Mutating a minibinder against a ribosomal subunit interface protein

The target is the ribosomal subunit interface protein of Candidatus Harrisonbacteria, or possibly one domain of it.

Target sequence: MKINIKTKNFDLTPIIKEYVEEKIGSLSKLVEKYGDVIVDVEASKPSMHHNKGDKVFYAEANLDLPNKLLRAENSDFDIYVAINGVKDKLRQEILKYKDQQSDH

Starting minibinder: DEKEEVIELFDELSELLDELIKKYPGNREVRALFKILLRIAHEYADEDNEYSYSEIYEELEELKEEAQKVIEELQ

Here is the predicted structure of the unmutated complex.
């Protein structure tokens, strides 16, 4: 699994980079039979002066599988929570894709 | 609130450890501190997290103390 990371309006620090690689990388076993798959992870912080109570960070992941692009997104006030939610949603998309692969 | 206090202390430690990694690349003690901070991020961000924010804050305070000891040793 190759993980590409892009950030917008905040710095990709070493800790955030390693966290994304570990969280998204935890899914690699589920997709290892498809070879070296590519995951594009984007995270962004909205501009200042958003409405109070709005989520601050947005994260999404796009996983390129045979004949299908799987996508998950999540937002939270905390970047680590936002990324964890993306991982959980992407896991569900992977399981759904595998269930659709004829052997059920 | 407690979540905001955790986020603030976490960010403080992240900045400190980023500087230590730049000053002492490859140092085993600095790398160990980084891995502990990374583990703490996993602990509090997980949806089935069993730790309270108060407990996470205590872990961060302990990590800050360890980082200060490592800094003193590197002087």
């Amino acid at each position: 699994m190759k993980i590409n990371i892009k950030t917008k309006n905040f710095d990709l620090t070493p800790i955030i980079k390693e966290y994304v690689e570990e969280k998204i990388g935890s899914l690699s076993k589920l997709v290892e039979k498809y070879g070296d798959v590519i995951v594009d992870v984007e995270a962004s912080k909205p501009s200042m002066h958003h409405n109070k109570g709005d989520k601050v960070f947005y994260a999404e992941a796009n996983l390129d599988l045979p004949n299908k692009l799987l996508r998950a997104e999540n937002s939270d006030f905390d970047i680590y929570v936002a990324i964890n939610g993306v991982k959980d949603k992407l896991r569900q998309e992977i399981l759904k894709y595998k269930d659709q692969q004829s052997d059920h | 609130d407690e979540k905001e206090e955790v986020i603030e202390l976490f960010d403080e430690l992240s900045e400190l450890l980023d500087e230590l990694i730049k000053k002492y690349p490859g140092n085993r003690e600095v790398r160990a501190l980084f891995k502990i901070l990374l583990r703490i991020a996993h602990e509090y961000a997980d949806e089935d997290n069993e730790y309270s924010y108060s407990e996470i804050y205590e872990e961060l305070e302990e990590l800050k103390e360890e980082a200060q000891k490592v800094i003193e040793e590197l002087q």

All structures and outcomes here come from computational prediction, and none has been measured in an assay.

Step 1 is L38N, and computed binding goes down sharply. In the starting design, L38 sits on the binder's second helix and packs against the target's I15, E18, Y19 and E22. With asparagine there, no reliable bound arrangement is predicted. Leucine can cover the nonpolar parts of these side chains, even the stems of the glutamates, whereas a polar amide probably gives up water without finding partners to replace it. The starting sequence remains the working design.

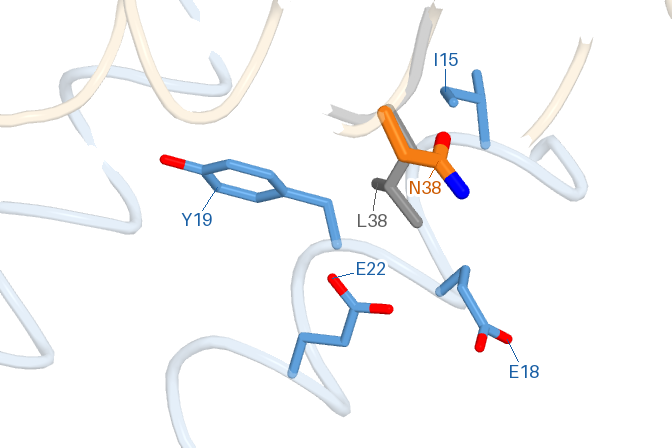
Binder mutation L38N, overlaid on the earlier pose near target I15, E18, Y19 and E22, with the old side chain in gray, the new one in orange and target residues in blue. Throughout, dashed lines are the polar contacts of just the one model drawn; some don't hold up in repeat predictions, and the text doesn't count them.

Step 2, F10H+F34Y+A41K, underperforms badly in silico. All three original binder residues make nonpolar contacts: F10, on the first helix, with target I15 and Y80; F34, on the second, with P14, I15 and E18; and A41, further along it, with Y19 and Y80. The mutations bring polar or charged groups to these surfaces, which may be why the complex can no longer be placed with confidence. The blame cannot be divided among them, and none is kept.

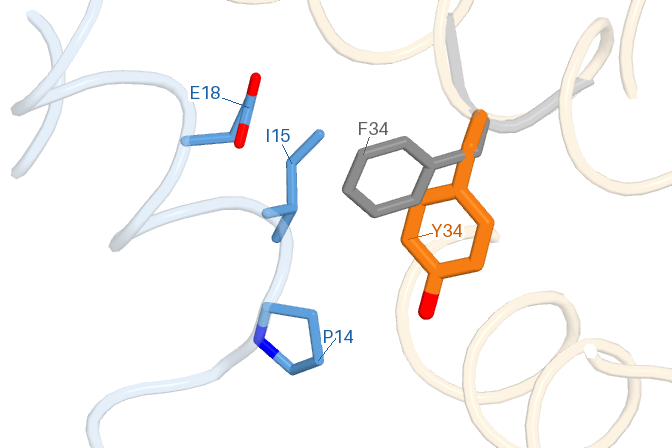
F34Y superimposed on the earlier pose, with target P14, I15 and E18.

In step 3, F34I, the modelled interaction gets weaker. Isoleucine still touches target I15 but misses P14 and E18, which the phenyl ring reached. Binder D18 and Y44 pick up some packing, while F10 loses target I15 and L38 loses target E22. Being hydrophobic is evidently not enough at position 34, where a broad ring seems to cover the surface better than a shorter, branched chain. F34 stays.

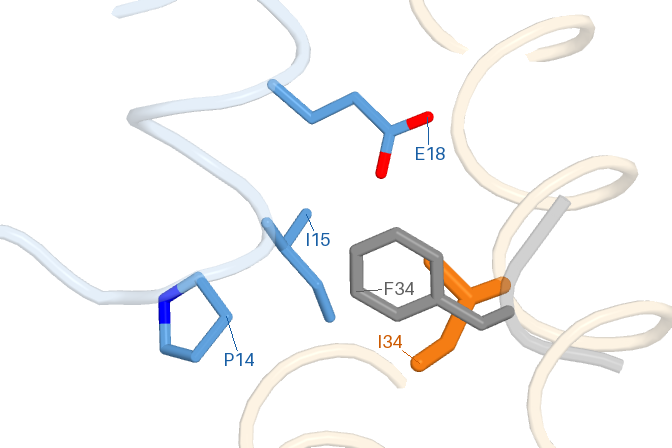
F34I beside target P14, I15 and E18.

Step 4 combines S14H+D18Q+A41I and is expected to hurt a great deal. On the binder's first helix, S14 only grazes target I15, and D18 rests against target P14. All three replacements are larger than the originals, so crowding is a possible cause, but there is no trustworthy model of the complex in which to check. The set is discarded.

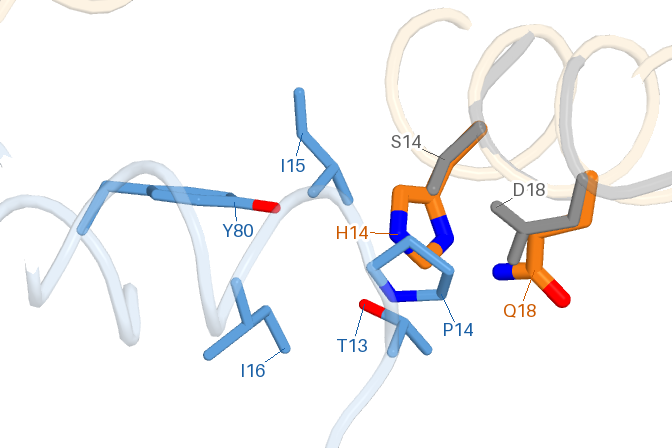
S14H and D18Q placed on the earlier pose, with target T13, P14, I15, I16 and Y80.

With D18W alone, in step 5, the modelled interface deteriorates severely. The small aspartate lies against P14, at the start of a target helix, and the tryptophan variant finds no convincing way to dock. Although aromatic rings often stack well on proline, this site may lack room for an indole, or may favor a polar group. D18 is retained.

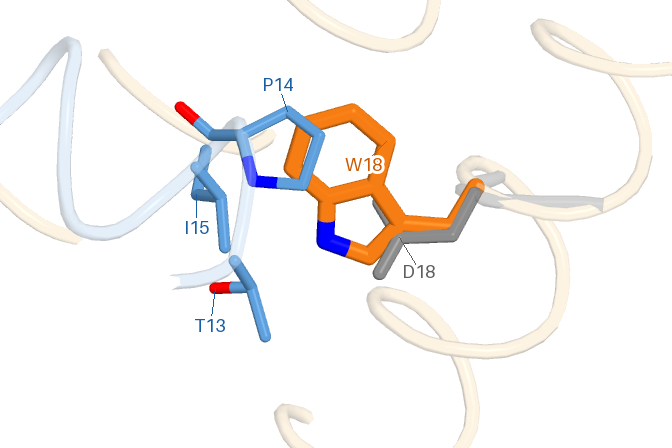
D18W set on the earlier pose, near target T13, P14 and I15.

Step 6 is D18E+L38D+A41I, and computed binding again falls steeply, leaving no dependable structure. L38D is a natural suspect, because it removes the leucine's packing and puts a negative charge beside the target's E18 and E22. That reading agrees with step 1, although the longer side chains at binder positions 18 and 41 could also contribute. The working design is unchanged.

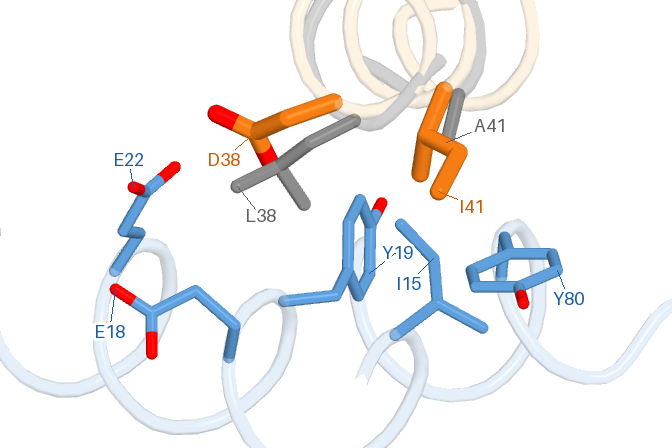
L38D and A41I overlaid on the earlier pose, with target I15, E18, Y19, E22 and Y80.

Step 7, F10L+D18T+A45V, underperforms the working design in silico. Binder L10 keeps the contact with target Y80 but not with I15, and T18 still rests on P14. At the end of the second helix, V45 packs on target Y80, V81 and N84, but the backbone hydrogen bond that A45 made to N84 is gone. Binder K3 also loses its salt bridge to target D76, and L38 slips off target I15. These losses may outweigh the relief of binder E47 no longer lying near the like-charged target D88. None of the three mutations is carried forward.

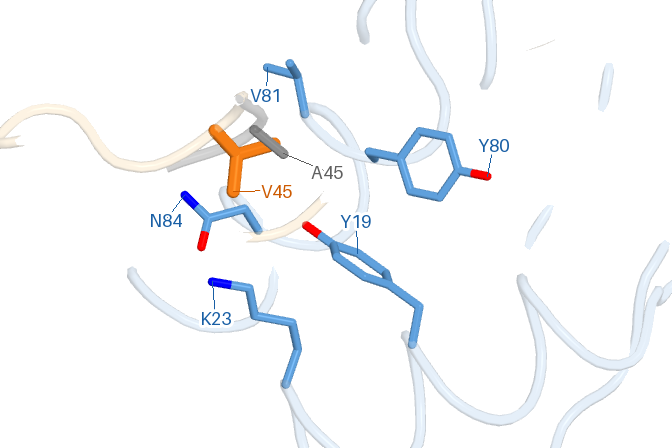
A45V among target Y19, K23, Y80, V81 and N84.

Step 8, H42F, makes the modelled interaction much weaker. H42, on the binder's second helix, packs on target Y19 and K23 and forms a hydrogen bond to E22. Phenylalanine packs against all of these but has no ring nitrogen with which to make that bond, and binder L38 loses touch with E22 as well. The polar link is the likeliest explanation for the difference, since packing at position 42 itself survives. The histidine stays.

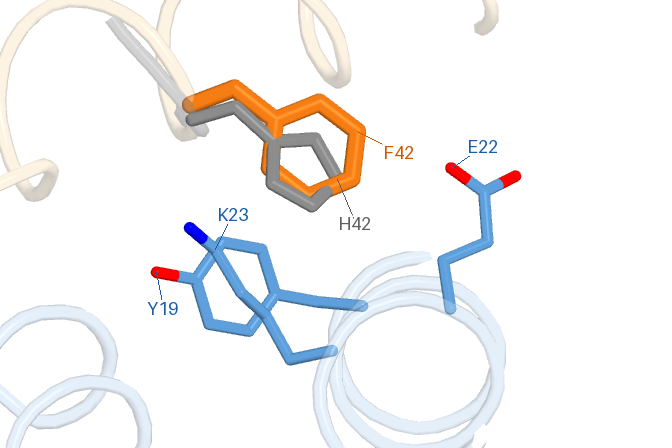
H42F next to target Y19, E22 and K23.

In step 9, D46P, the modelled interface improves. Position 46 lies in the loop after the binder's second helix, where aspartate makes only marginal contact with target N84. Proline packs against that residue. The backbone hydrogen bond from binder A45 to N84 disappears, as does the unfavorable approach of binder E47 to target D88. Better packing, a stiffer loop and less repulsion could each play a part. D46P enters the working design.

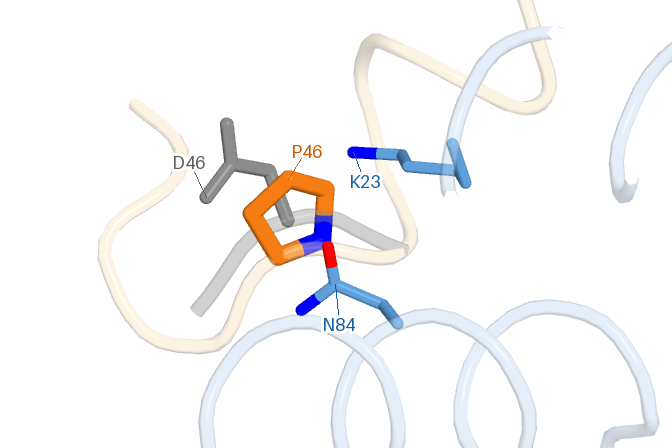
D46P with target K23 and N84.

Step 10 introduces I7T+F34Y+L38I, and computed binding drops far below that of the new working design. Binder I7, on the first helix, packs on target F77 and D78, and threonine offers less nonpolar surface. Tyrosine adds a hydroxyl to the ring facing target P14, I15 and E18, while isoleucine moves the branch point of residue 38 closer to the backbone. No credible complex emerges, and the set is dropped. F34Y has now appeared in two large setbacks, though never alone.

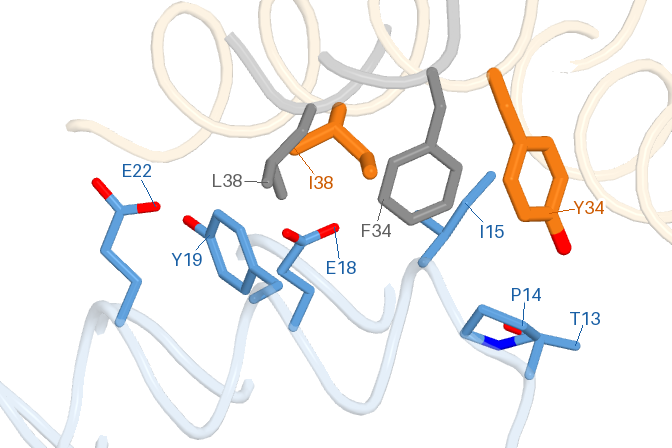
L38I and F34Y, with target T13, P14, I15, E18, Y19 and E22.

Step 11, I7V+P46I+E47I, is also expected to hurt greatly. It shortens the binder side chain that lies on target F77 and D78, removes the proline that packs on N84, and makes the neighboring loop residue, which scarcely reaches N84, hydrophobic. Losing the proline could matter, given step 9, but the binding mode is too uncertain to show a cause. The working design keeps I7, P46 and E47.

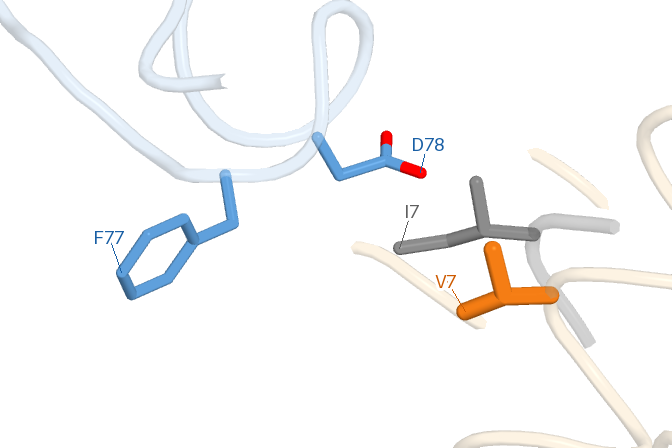
I7V beside target F77 and D78.

Step 12 is A41I by itself, and the modelled interface deteriorates drastically. Alanine fits against the target's Y19 and Y80 with just a methyl group, and the isoleucine variant has no well-defined bound position. A reasonable inference is that the larger side chain cannot be accommodated with the surrounding binder residues as they are. The mutation is not adopted at this step.

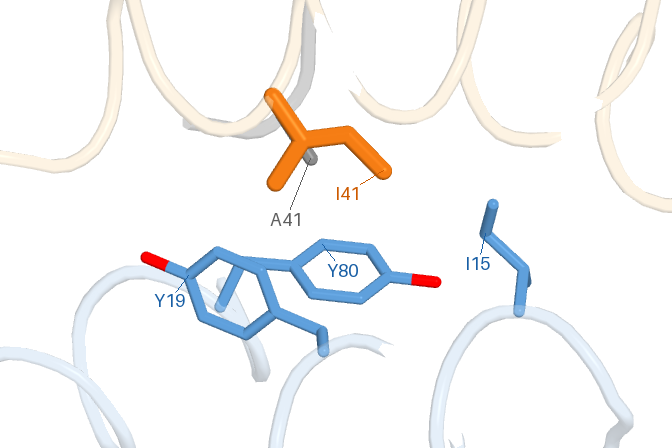
A41I facing target I15, Y19 and Y80.

Step 13, I7K+F10L+A41I, outperforms the working design in silico. Binder I41 now packs on target I15 as well as Y19 and Y80, while L10 keeps Y80 and gives up I15. K7 leaves target F77 but lies along D78 and forms a salt bridge with it, and the bridge from binder K3 to target D76 is lost. New hydrogen bonds run from binder S14 to target Y80, and from binder D18 to target T13 and the backbone of I15.

The comparison with step 12 shows that I7K, F10L or both change how isoleucine fares at position 41. Binder residues 10 and 41 share target Y80, so shrinking one plausibly makes room to enlarge the other, although the lysine's contribution cannot be separated out. A mutation that is harmful alone can thus belong to a favorable combination. All three join the working design.

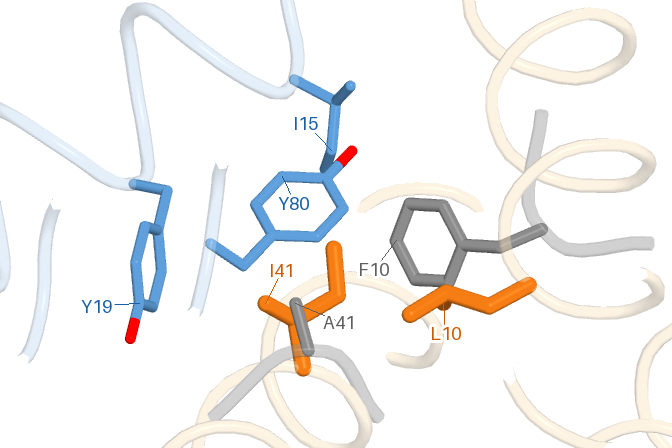
A41I and F10L against target I15, Y19 and Y80.

With D18Y+L37M+A45I, in step 14, the modelled interaction becomes far weaker, and no clear docking is found. Tyrosine replaces the binder aspartate that now hydrogen-bonds to target T13 and the I15 backbone, recalling the bulky tryptophan of step 5. Methionine alters the packing of binder L37 on target I15, and isoleucine adds volume where binder A45 meets target Y80. Any of these could be responsible, and all are rejected.

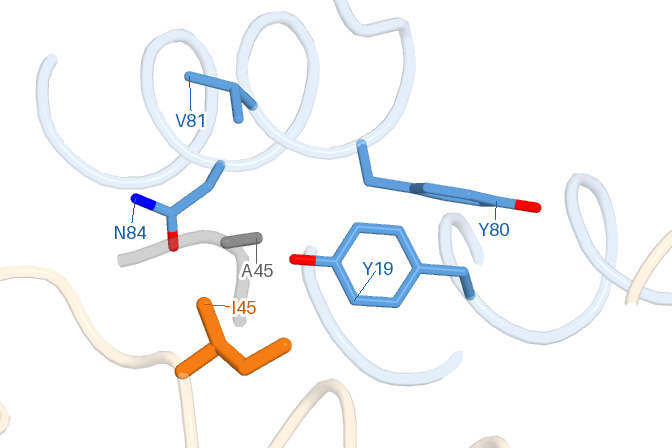
A45I superimposed on the earlier pose, with target Y19, Y80, V81 and N84.

In step 15, E8A+D18N+L38V, computed binding goes up. Binder position 8 has no lasting contact with the target before or after. N18, close to aspartate in size but neutral, packs on target T13, P14 and I15 and keeps the hydrogen bond to the I15 backbone, though not the one to T13. V38 touches only target E18, where leucine also reached I15 and Y19. Binder S14 loses its bond to target Y80, and I41 no longer meets I15. The contacts mostly diminish, so they do not explain the gain, and no single mutation can be credited. The three are carried forward together.

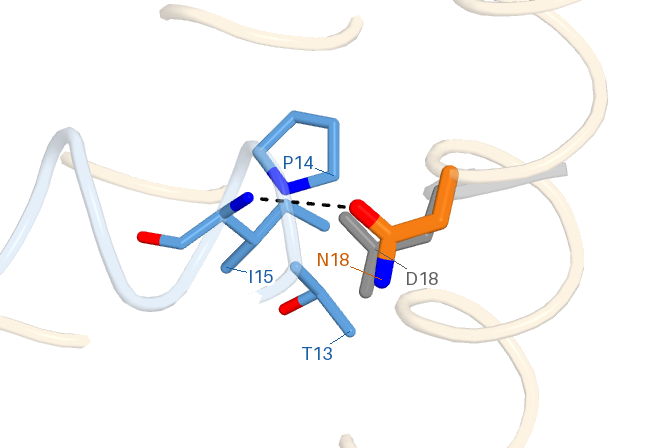
D18N beside target T13, P14 and I15.

Step 16, I41V+P46D+E58A, is expected to hurt. Binder V41 still packs on target Y19 and Y80, and A45 gains contact with target V81. D46 exchanges the proline's packing on N84 for a salt bridge to target K23, while position 58, on the binder's third helix, stays clear of the interface. The new salt bridge is not enough to make the set favorable. Undoing the proline is a likely cost, in line with step 9, but the smaller valine or E58A may share in it. The set is not kept.

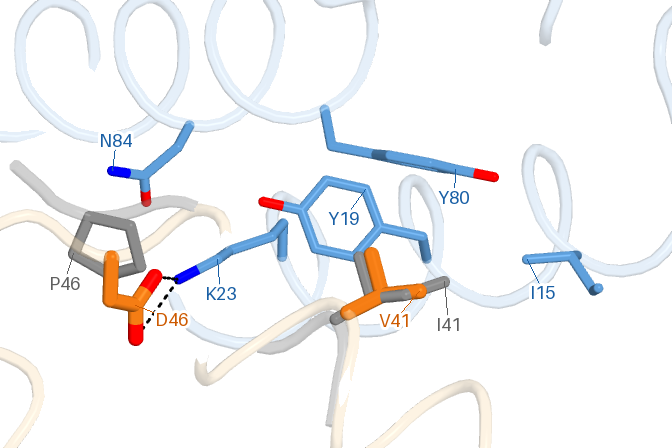
I41V and P46D, with target I15, Y19, K23, Y80 and N84.

The best design overall is the working design from step 15, carrying I7K+E8A+F10L+D18N+L38V+A41I+D46P. It far outperforms the starting minibinder in silico, and its interface is predicted with confidence.

Final sequence: DEKEEVKALLDELSELLNELIKKYPGNREVRALFKILVRIIHEYAPEDNEYSYSEIYEELEELKEEAQKVIEELQ

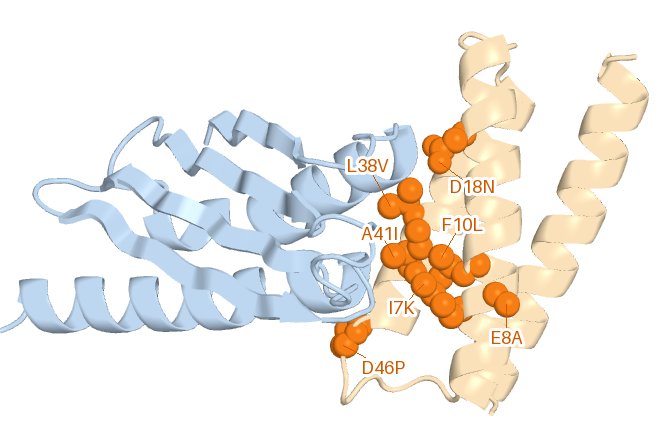
The whole final complex, with the target in pale blue, the binder in pale orange and side chains that differ from the start as orange spheres.

Against this target, the predictions favor a binder that covers the nonpolar surface of P14, I15, Y19 and Y80 with carefully sized side chains. Binder F34 supplies a broad ring over P14 and I15, supported by I21 and L37. Position 38 suits leucine or, in the final context, valine. Around target Y80, L10 and I41 are favored in combination with K7, alongside a small A45. Polar contacts border this core: binder K7 and Y44 engage target D78, a compact N18 bonds to the backbone of target I15, and H42 bonds to target E22. Proline at binder position 46 is favored for packing on target N84.

The predictions argue against a polar or acidic residue at binder position 38, a bulky aromatic at 18, trading the ring at 34 for isoleucine, and removing the hydrogen-bonding group at 42. They also disfavor enlarging position 41 on its own, so its size is best chosen together with the residues on the neighboring helix.